Mutating an antibody Fv against a UPF0033 domain protein

The target is a UPF0033 domain-containing protein from Synechococcales: MAVDKGVDEKVDGPESQRQVDPEASVDLRGTPCPVNFIRSRLKLETIAPGAWLQVDLDGGEPERMVSEGLRSEGHWVESSPLQNPISAAEAPAAVRLLIRRDGA

The starting Fv, numbered sequentially along each chain: VH: QVQLVQSGAEVKKPGASVKVSCKAFGYTFTELSIHWVRQAPGQGLEWVGWIYPKNGATNYAQKFQGRVTMTRDTSISTAYMELSRLRSDDTAVYYCARRYDGPEGLGIWGQGTMVTVSS VL: DIQMTQSPSSVSASVGDRVTIACRASESIQYDLNWYQQRPGKAPQLLIYAASNLASGVPSRFSGSGSGTDFTLTINSLQPEDFATYYCQQESGPSRTFGGGTKLEIK

Structure prediction before any mutation:
Amino acid sequence: MAVDKGVDEKVDGPESQRQVDPEASVDLRGTPCPVNFIRSRLKLETIAPGAWLQVDLDGGEPERMVSEGLRSEGHWVESSPLQNPISAAEAPAAVRLLIRRDGA
Amino acid sequence: QVQLVQSGAEVKKPGASVKVSCKAFGYTFTELSIHWVRQAPGQGLEWVGWIYPKNGATNYAQKFQGRVTMTRDTSISTAYMELSRLRSDDTAVYYCARRYDGPEGLGIWGQGTMVTVSS
Amino acid sequence: DIQMTQSPSSVSASVGDRVTIACRASESIQYDLNWYQQRPGKAPQLLIYAASNLASGVPSRFSGSGSGTDFTLTINSLQPEDFATYYCQQESGPSRTFGGGTKLEIK
């Protein structure tokens, strides 16, 4: 079942827009690599396998390094921009990662 | 409206077991852990553990390892905490709780279940 | 387990006073600290999460600060309804250890 918790099951597809309730959250905007990655990994250890962690990060290298690092350790990672309606013409300065801790 | 409703008070003798229930309303029960916290009369809060209802994974405080079992029945959105080999110092109010609308802190609490262990 | 030490264990203050309550962790917990209020006979209520964020519906006279091992809850203009016990809680490790509590009594 897709994790959209309406009264009906959604058909899974390549669509990445999921509604999840994270078990944990950490705001790592302004935190440099590799400290941001280390803290994300430690926070994942506090939640059950299969549960989700939310991490807010600076865009660019922090997003790339943390996402790639966590994927390489077997976790599922989805990234989306933190929306700022004033800055529609520029890439987001910050992103939100939704990370599922895989139990393998 | 999100809420957690617990089973009623229990009186037990030393050596017995108790099983407290916690029924969830107003959200998808399988998505968030249920934590258990107890408070002996006149004392502070003590974390017992959590259960993740989607797959039944648990994490117990070291003090309770070997005496506590947390389970759930997803068909009725209910979590359970069972404590065995009860002692008089297990007398406490037992709360279930879940995370608030975000992922931080225990923002939704049950009303508590008084468990009294006496001869 | 990460140990949490609260001080003072109790405090008496008057309406309008500024009160501070301290919480110390036995090792760094970064910002992973929550504060709870418990009124007599009631379940605890979340006040502050992630060291400094007010939970929904909490009056702005409450604030949290600190990081690492040393944290503070501040009430800026104590009101009669603030008579309660306050607990800190860490969630940096797999355990969720609470402090011993601070009872706030109004003179």

None of these binders has been made or tested, so every structure and outcome here is a prediction.

What does heavy Y100Q do in CDR-H3? The candidate comes out ahead in the prediction and becomes the running best. Neither the tyrosine nor the smaller, polar glutamine keeps in touch with the target, so the contacts don't explain the gain.

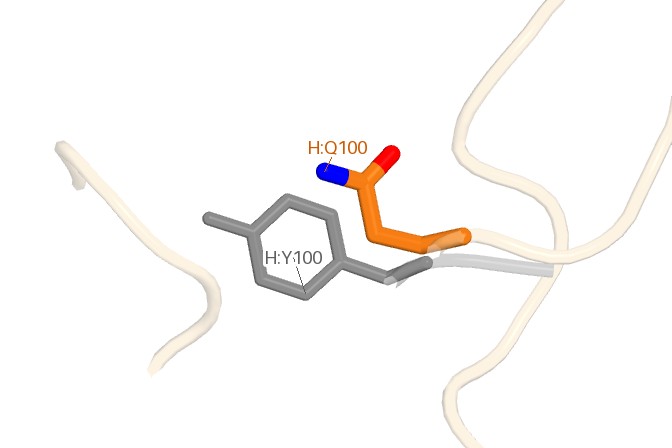
Heavy Y100Q, with the old side chain gray and the new one orange; target residues, blue in close-ups, are too distant to appear. Only one of the repeated predictions is pictured each time, with dashes for its possible hydrogen bonds; the text follows the consensus of the predictions, so the two can differ.

How do heavy L32N, S33N, N55L and P103D fare, spread across all three heavy CDRs? They score far below the running best. Heavy L32 and P103 had rested on target D21/E23 and A24/S25 respectively, while heavy S33 hydrogen-bonded to target E23 and heavy N55 to the backbone of target P49. Leucine's side chain cannot make that last bond, but the candidate has no reliable placement to inspect.

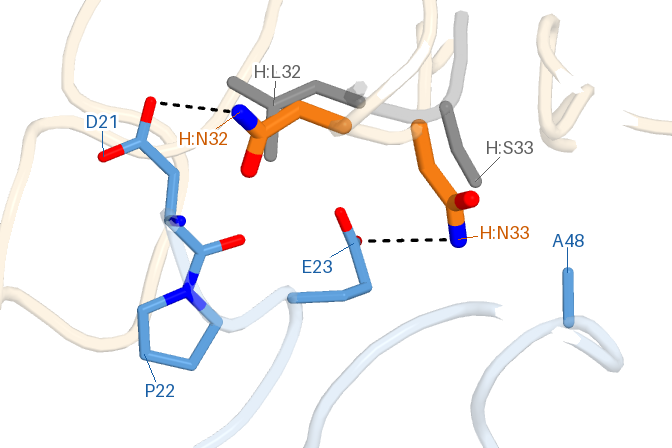
Heavy S33N and L32N beside target D21, P22, E23 and A48.

What about heavy D101I, P103Q and E104R in CDR-H3, with light Y31K in CDR-L1? The set is predicted to be very damaging, and its docking is uncertain. It removes an acid near target D21, but also the proline lying against target A24 and S25. The other two positions had no lasting contact, and no single mutation can be blamed.

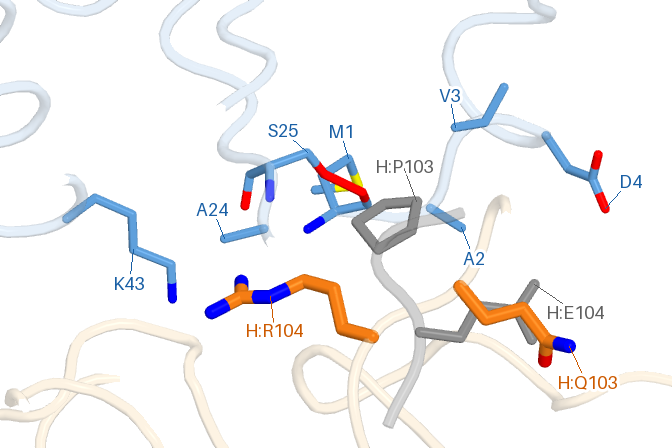
Heavy E104R and P103Q overlaid on the earlier pose, near target residues including A24, S25 and K43.

What happens with heavy S33K, R99Y and G102Y plus light R96Q? This is expected to be a far weaker binder, with no dependable pose. Heavy S33 and R99 had held target E23, heavy G102 grazed target P22, and light R96 in CDR-L3 bonded to the backbone of target T46. Bulkier residues may crowd the target's acidic loop.

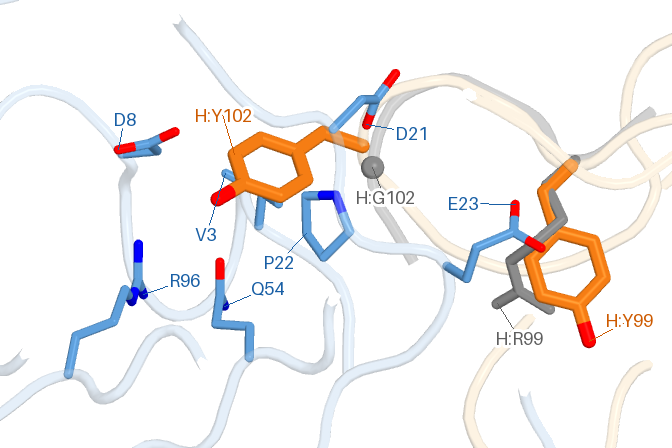
Heavy G102Y and R99Y overlaid on the earlier pose, near target residues including D21, P22 and E23.

Where do heavy Y52R, R99H and E104M with the light framework mutation Y49I land? Far behind in the prediction. Heavy E104 and light Y49 had no stable contacts, but heavy R99 leaned on target E23, and heavy Y52 in CDR-H2 covered target A48, G50 and A51, bonding to the G50 backbone. Replacing those two may be why no convincing complex emerges.

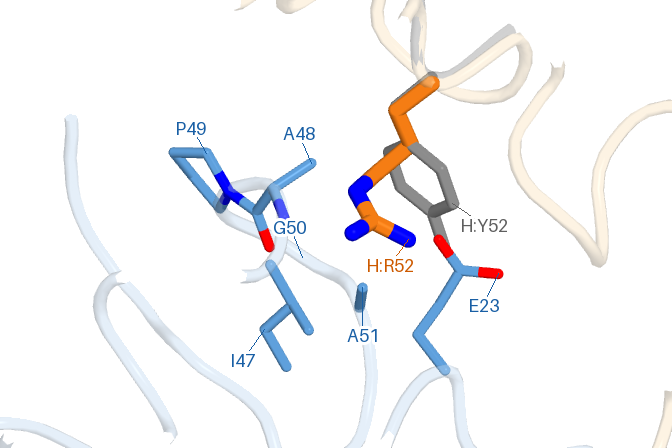
Heavy Y52R overlaid on the earlier pose, beside target E23 and I47 through A51.

How does heavy Y52W do alone? It scores far below the running best and cannot be placed with confidence. Tryptophan is still aromatic, but it is larger and lacks tyrosine's hydroxyl, the likely partner of the target G50 backbone.

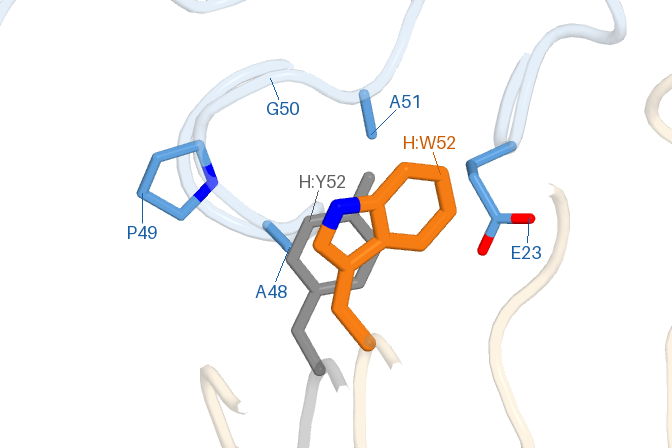
Heavy Y52W beside target E23 and A48 through A51.

What comes of heavy P103E and G107A with light Q30D and E91I? They are predicted to be tolerated, about level with the running best, which stays. In CDR-L1, light D30 turns packing against target R39 into a salt bridge. Meanwhile heavy position 103 loses its hold on target A24 and S25, and light position 91 its backbone bond to target K43. Heavy position 107 stays out of contact. Gains and losses may cancel.

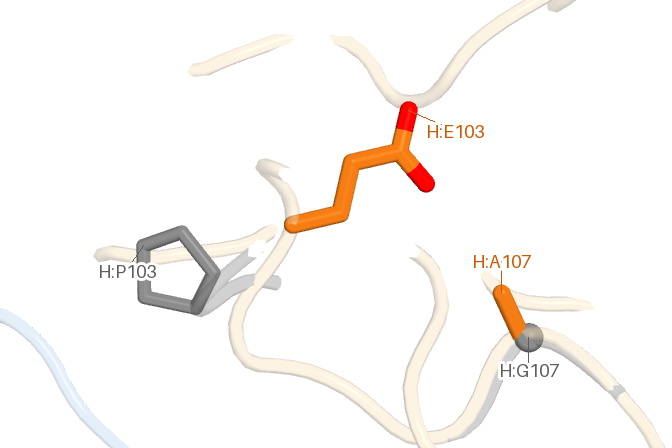
Heavy P103E and G107A, with the old binder overlaid on the new pose and no target residue in range.

What about heavy E31T and L32R in CDR-H1, together with heavy D101S and light Q30D? This is expected to be a stronger binder, and all four mutations are carried forward. Two acids near target D21 disappear. Heavy T31 hydrogen-bonds to D21, which the glutamate only brushed; heavy R32 adds a salt bridge with it where leucine only packed; and heavy S101 skims target P22. Light D30 again pairs with target R39, while heavy Y52 trades its target G50 bond for packing on target E23. Better charge matching probably helps, though the credit belongs to the group.

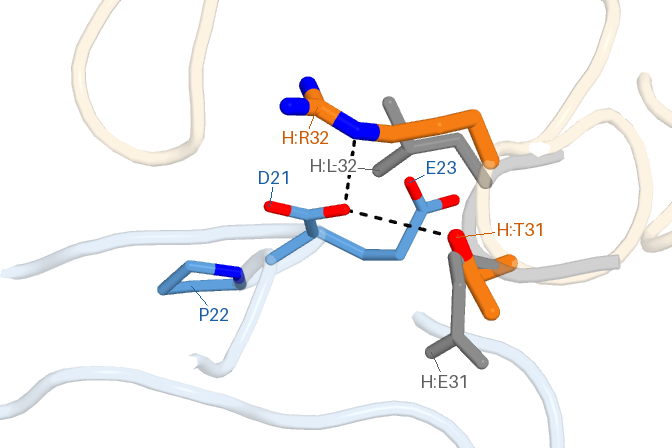
Heavy L32R and E31T beside target D21, P22 and E23.

How does heavy Y52W fare in this background? It is predicted to be very damaging. Tryptophan keeps contact with target E23, A48 and A51 but loses G50. Since the tyrosine's hydrogen bond was already gone, ring shape or size seems the likelier problem.

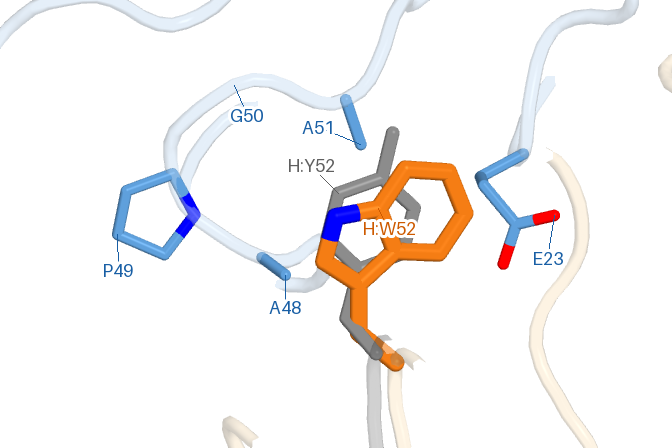
Heavy Y52W with target E23, A48, P49, G50 and A51.

What does heavy G107A do by itself in CDR-H3? It comes out behind in the prediction. Neither residue engages the target, so the contacts offer no reason; perhaps the loop needs glycine's flexibility.

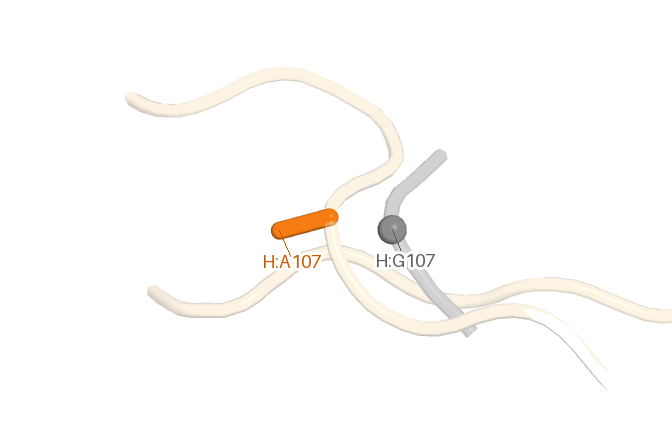
Heavy G107A, with no target residue near enough to draw.

And light G93Y, in CDR-L3? It scores about level with the running best and is not kept. Like glycine, tyrosine only grazes target T46, so the ring apparently adds little.

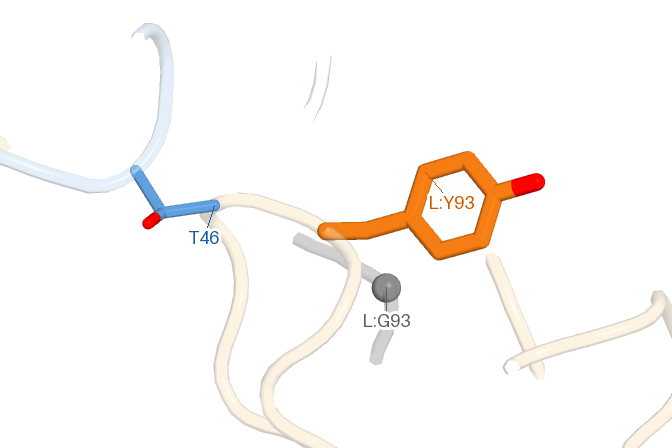
Light G93Y beside target T46.

What follows from heavy S33N, N55W, S101L and G102M? The candidate is expected to be a much weaker binder, with no trustworthy pose. It replaces side chains that hydrogen-bonded to target E23 and P49, and enlarges two CDR-H3 residues that skimmed the target between P22 and S25. Lost bonds or crowding could be responsible.

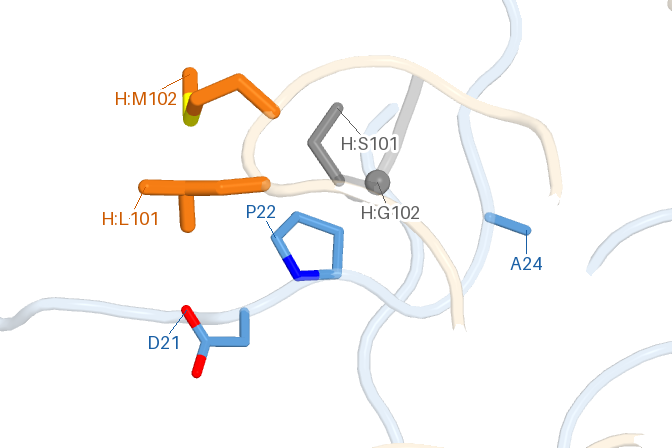
Heavy G102M and S101L overlaid on the earlier pose, beside target D21, P22 and A24.

How does light E91I do alone in CDR-L3? It is predicted to be advantageous and joins the running best. Its bond to target K43 uses the binder's backbone and survives the swap. Elsewhere, heavy R99 exchanges a bond to the target E23 backbone for bonds to the D21 and P22 backbones and a salt bridge with D21, suggesting an indirect benefit.

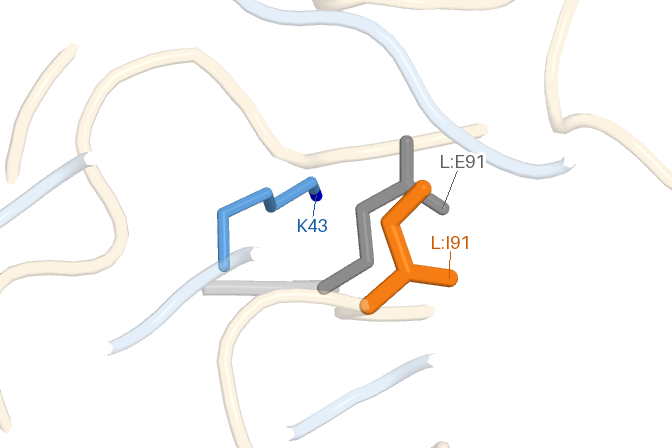
Light E91I beside target K43.

What about heavy T28S, A57P and E104P with light S92D? They score far below the running best, and the pose shifts. Heavy E104 had come to rest on target A24 and form a salt bridge with target K43; proline does neither. That loss may outweigh closer packing of heavy P57 on target A48 and P49 and a new backbone bond from heavy G102 to target D21. Heavy position 28 has no lasting contact either way, and light position 92 only glancing ones.

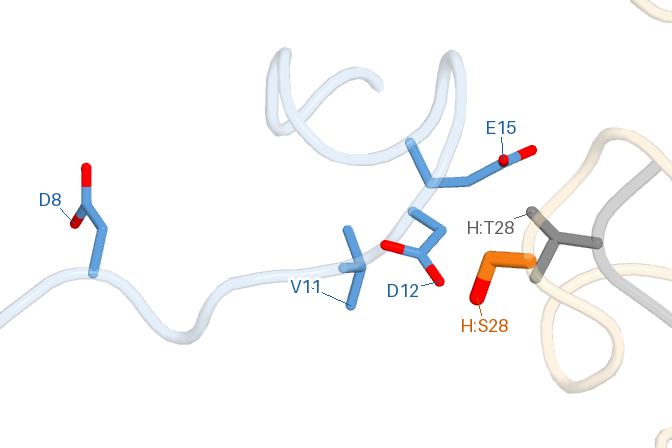
Heavy T28S with target D8, V11, D12 and E15.

What does heavy Y52W do with light I91 present? It comes out behind in the prediction. Both rings lie against target E23, A48 and A51, but the pose moves and the heavy G102 backbone bonds to target D21. These contacts don't explain the loss, though the larger ring may force a poorer fit.

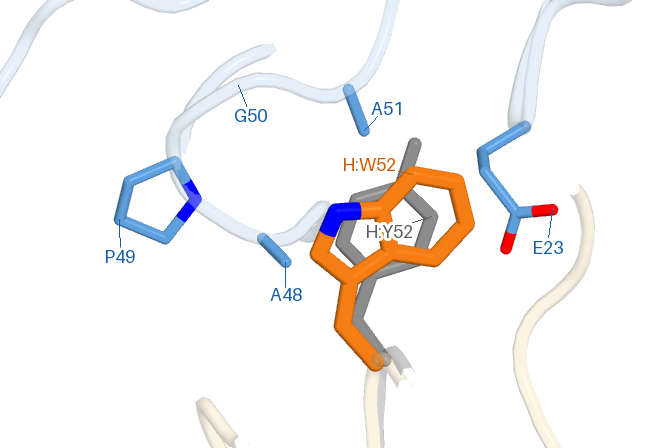
Heavy Y52W near target E23 and A48 through A51.

The best design overall carries heavy E31T, L32R, Y100Q and D101S with light Q30D and E91I, and is expected to be a far stronger binder than the start.

Its sequence: VH: QVQLVQSGAEVKKPGASVKVSCKAFGYTFTTRSIHWVRQAPGQGLEWVGWIYPKNGATNYAQKFQGRVTMTRDTSISTAYMELSRLRSDDTAVYYCARRQSGPEGLGIWGQGTMVTVSS VL: DIQMTQSPSSVSASVGDRVTIACRASESIDYDLNWYQQRPGKAPQLLIYAASNLASGVPSRFSGSGSGTDFTLTINSLQPEDFATYYCQQISGPSRTFGGGTKLEIK

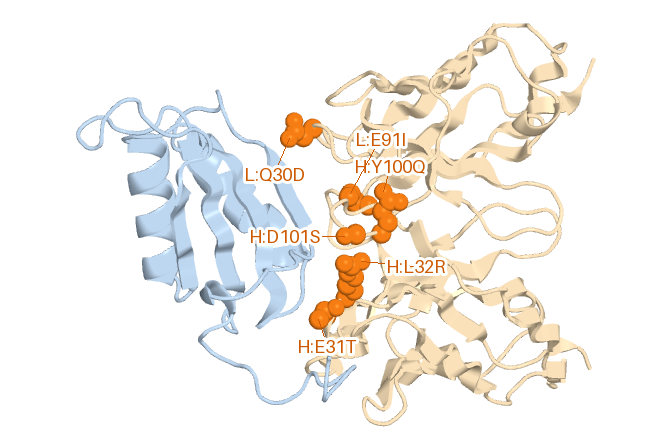
The final complex, with the target pale blue, the binder pale orange and the mutated side chains as orange spheres.

So what does this target want? The predictions favor matched charges: arginines at heavy 32 and 99 for the acidic loop holding target D21 and E23, an acid at light 30 for target R39, and acids at light 32 and heavy 104 for target K43. They keep heavy S33, heavy N55 and light R96 for hydrogen bonds, and the rings of heavy W50 and Y52 against the target stretch from I47 to A51. They also prefer glutamine to tyrosine at heavy 100 and isoleucine to glutamate at light 91, apparently for indirect reasons.

The predictions disfavor tryptophan at heavy 52 and alanine at heavy 107. Acids near target D21, bulk at heavy 102 and replacements for heavy S33 also look best avoided, though that evidence comes only from grouped mutations.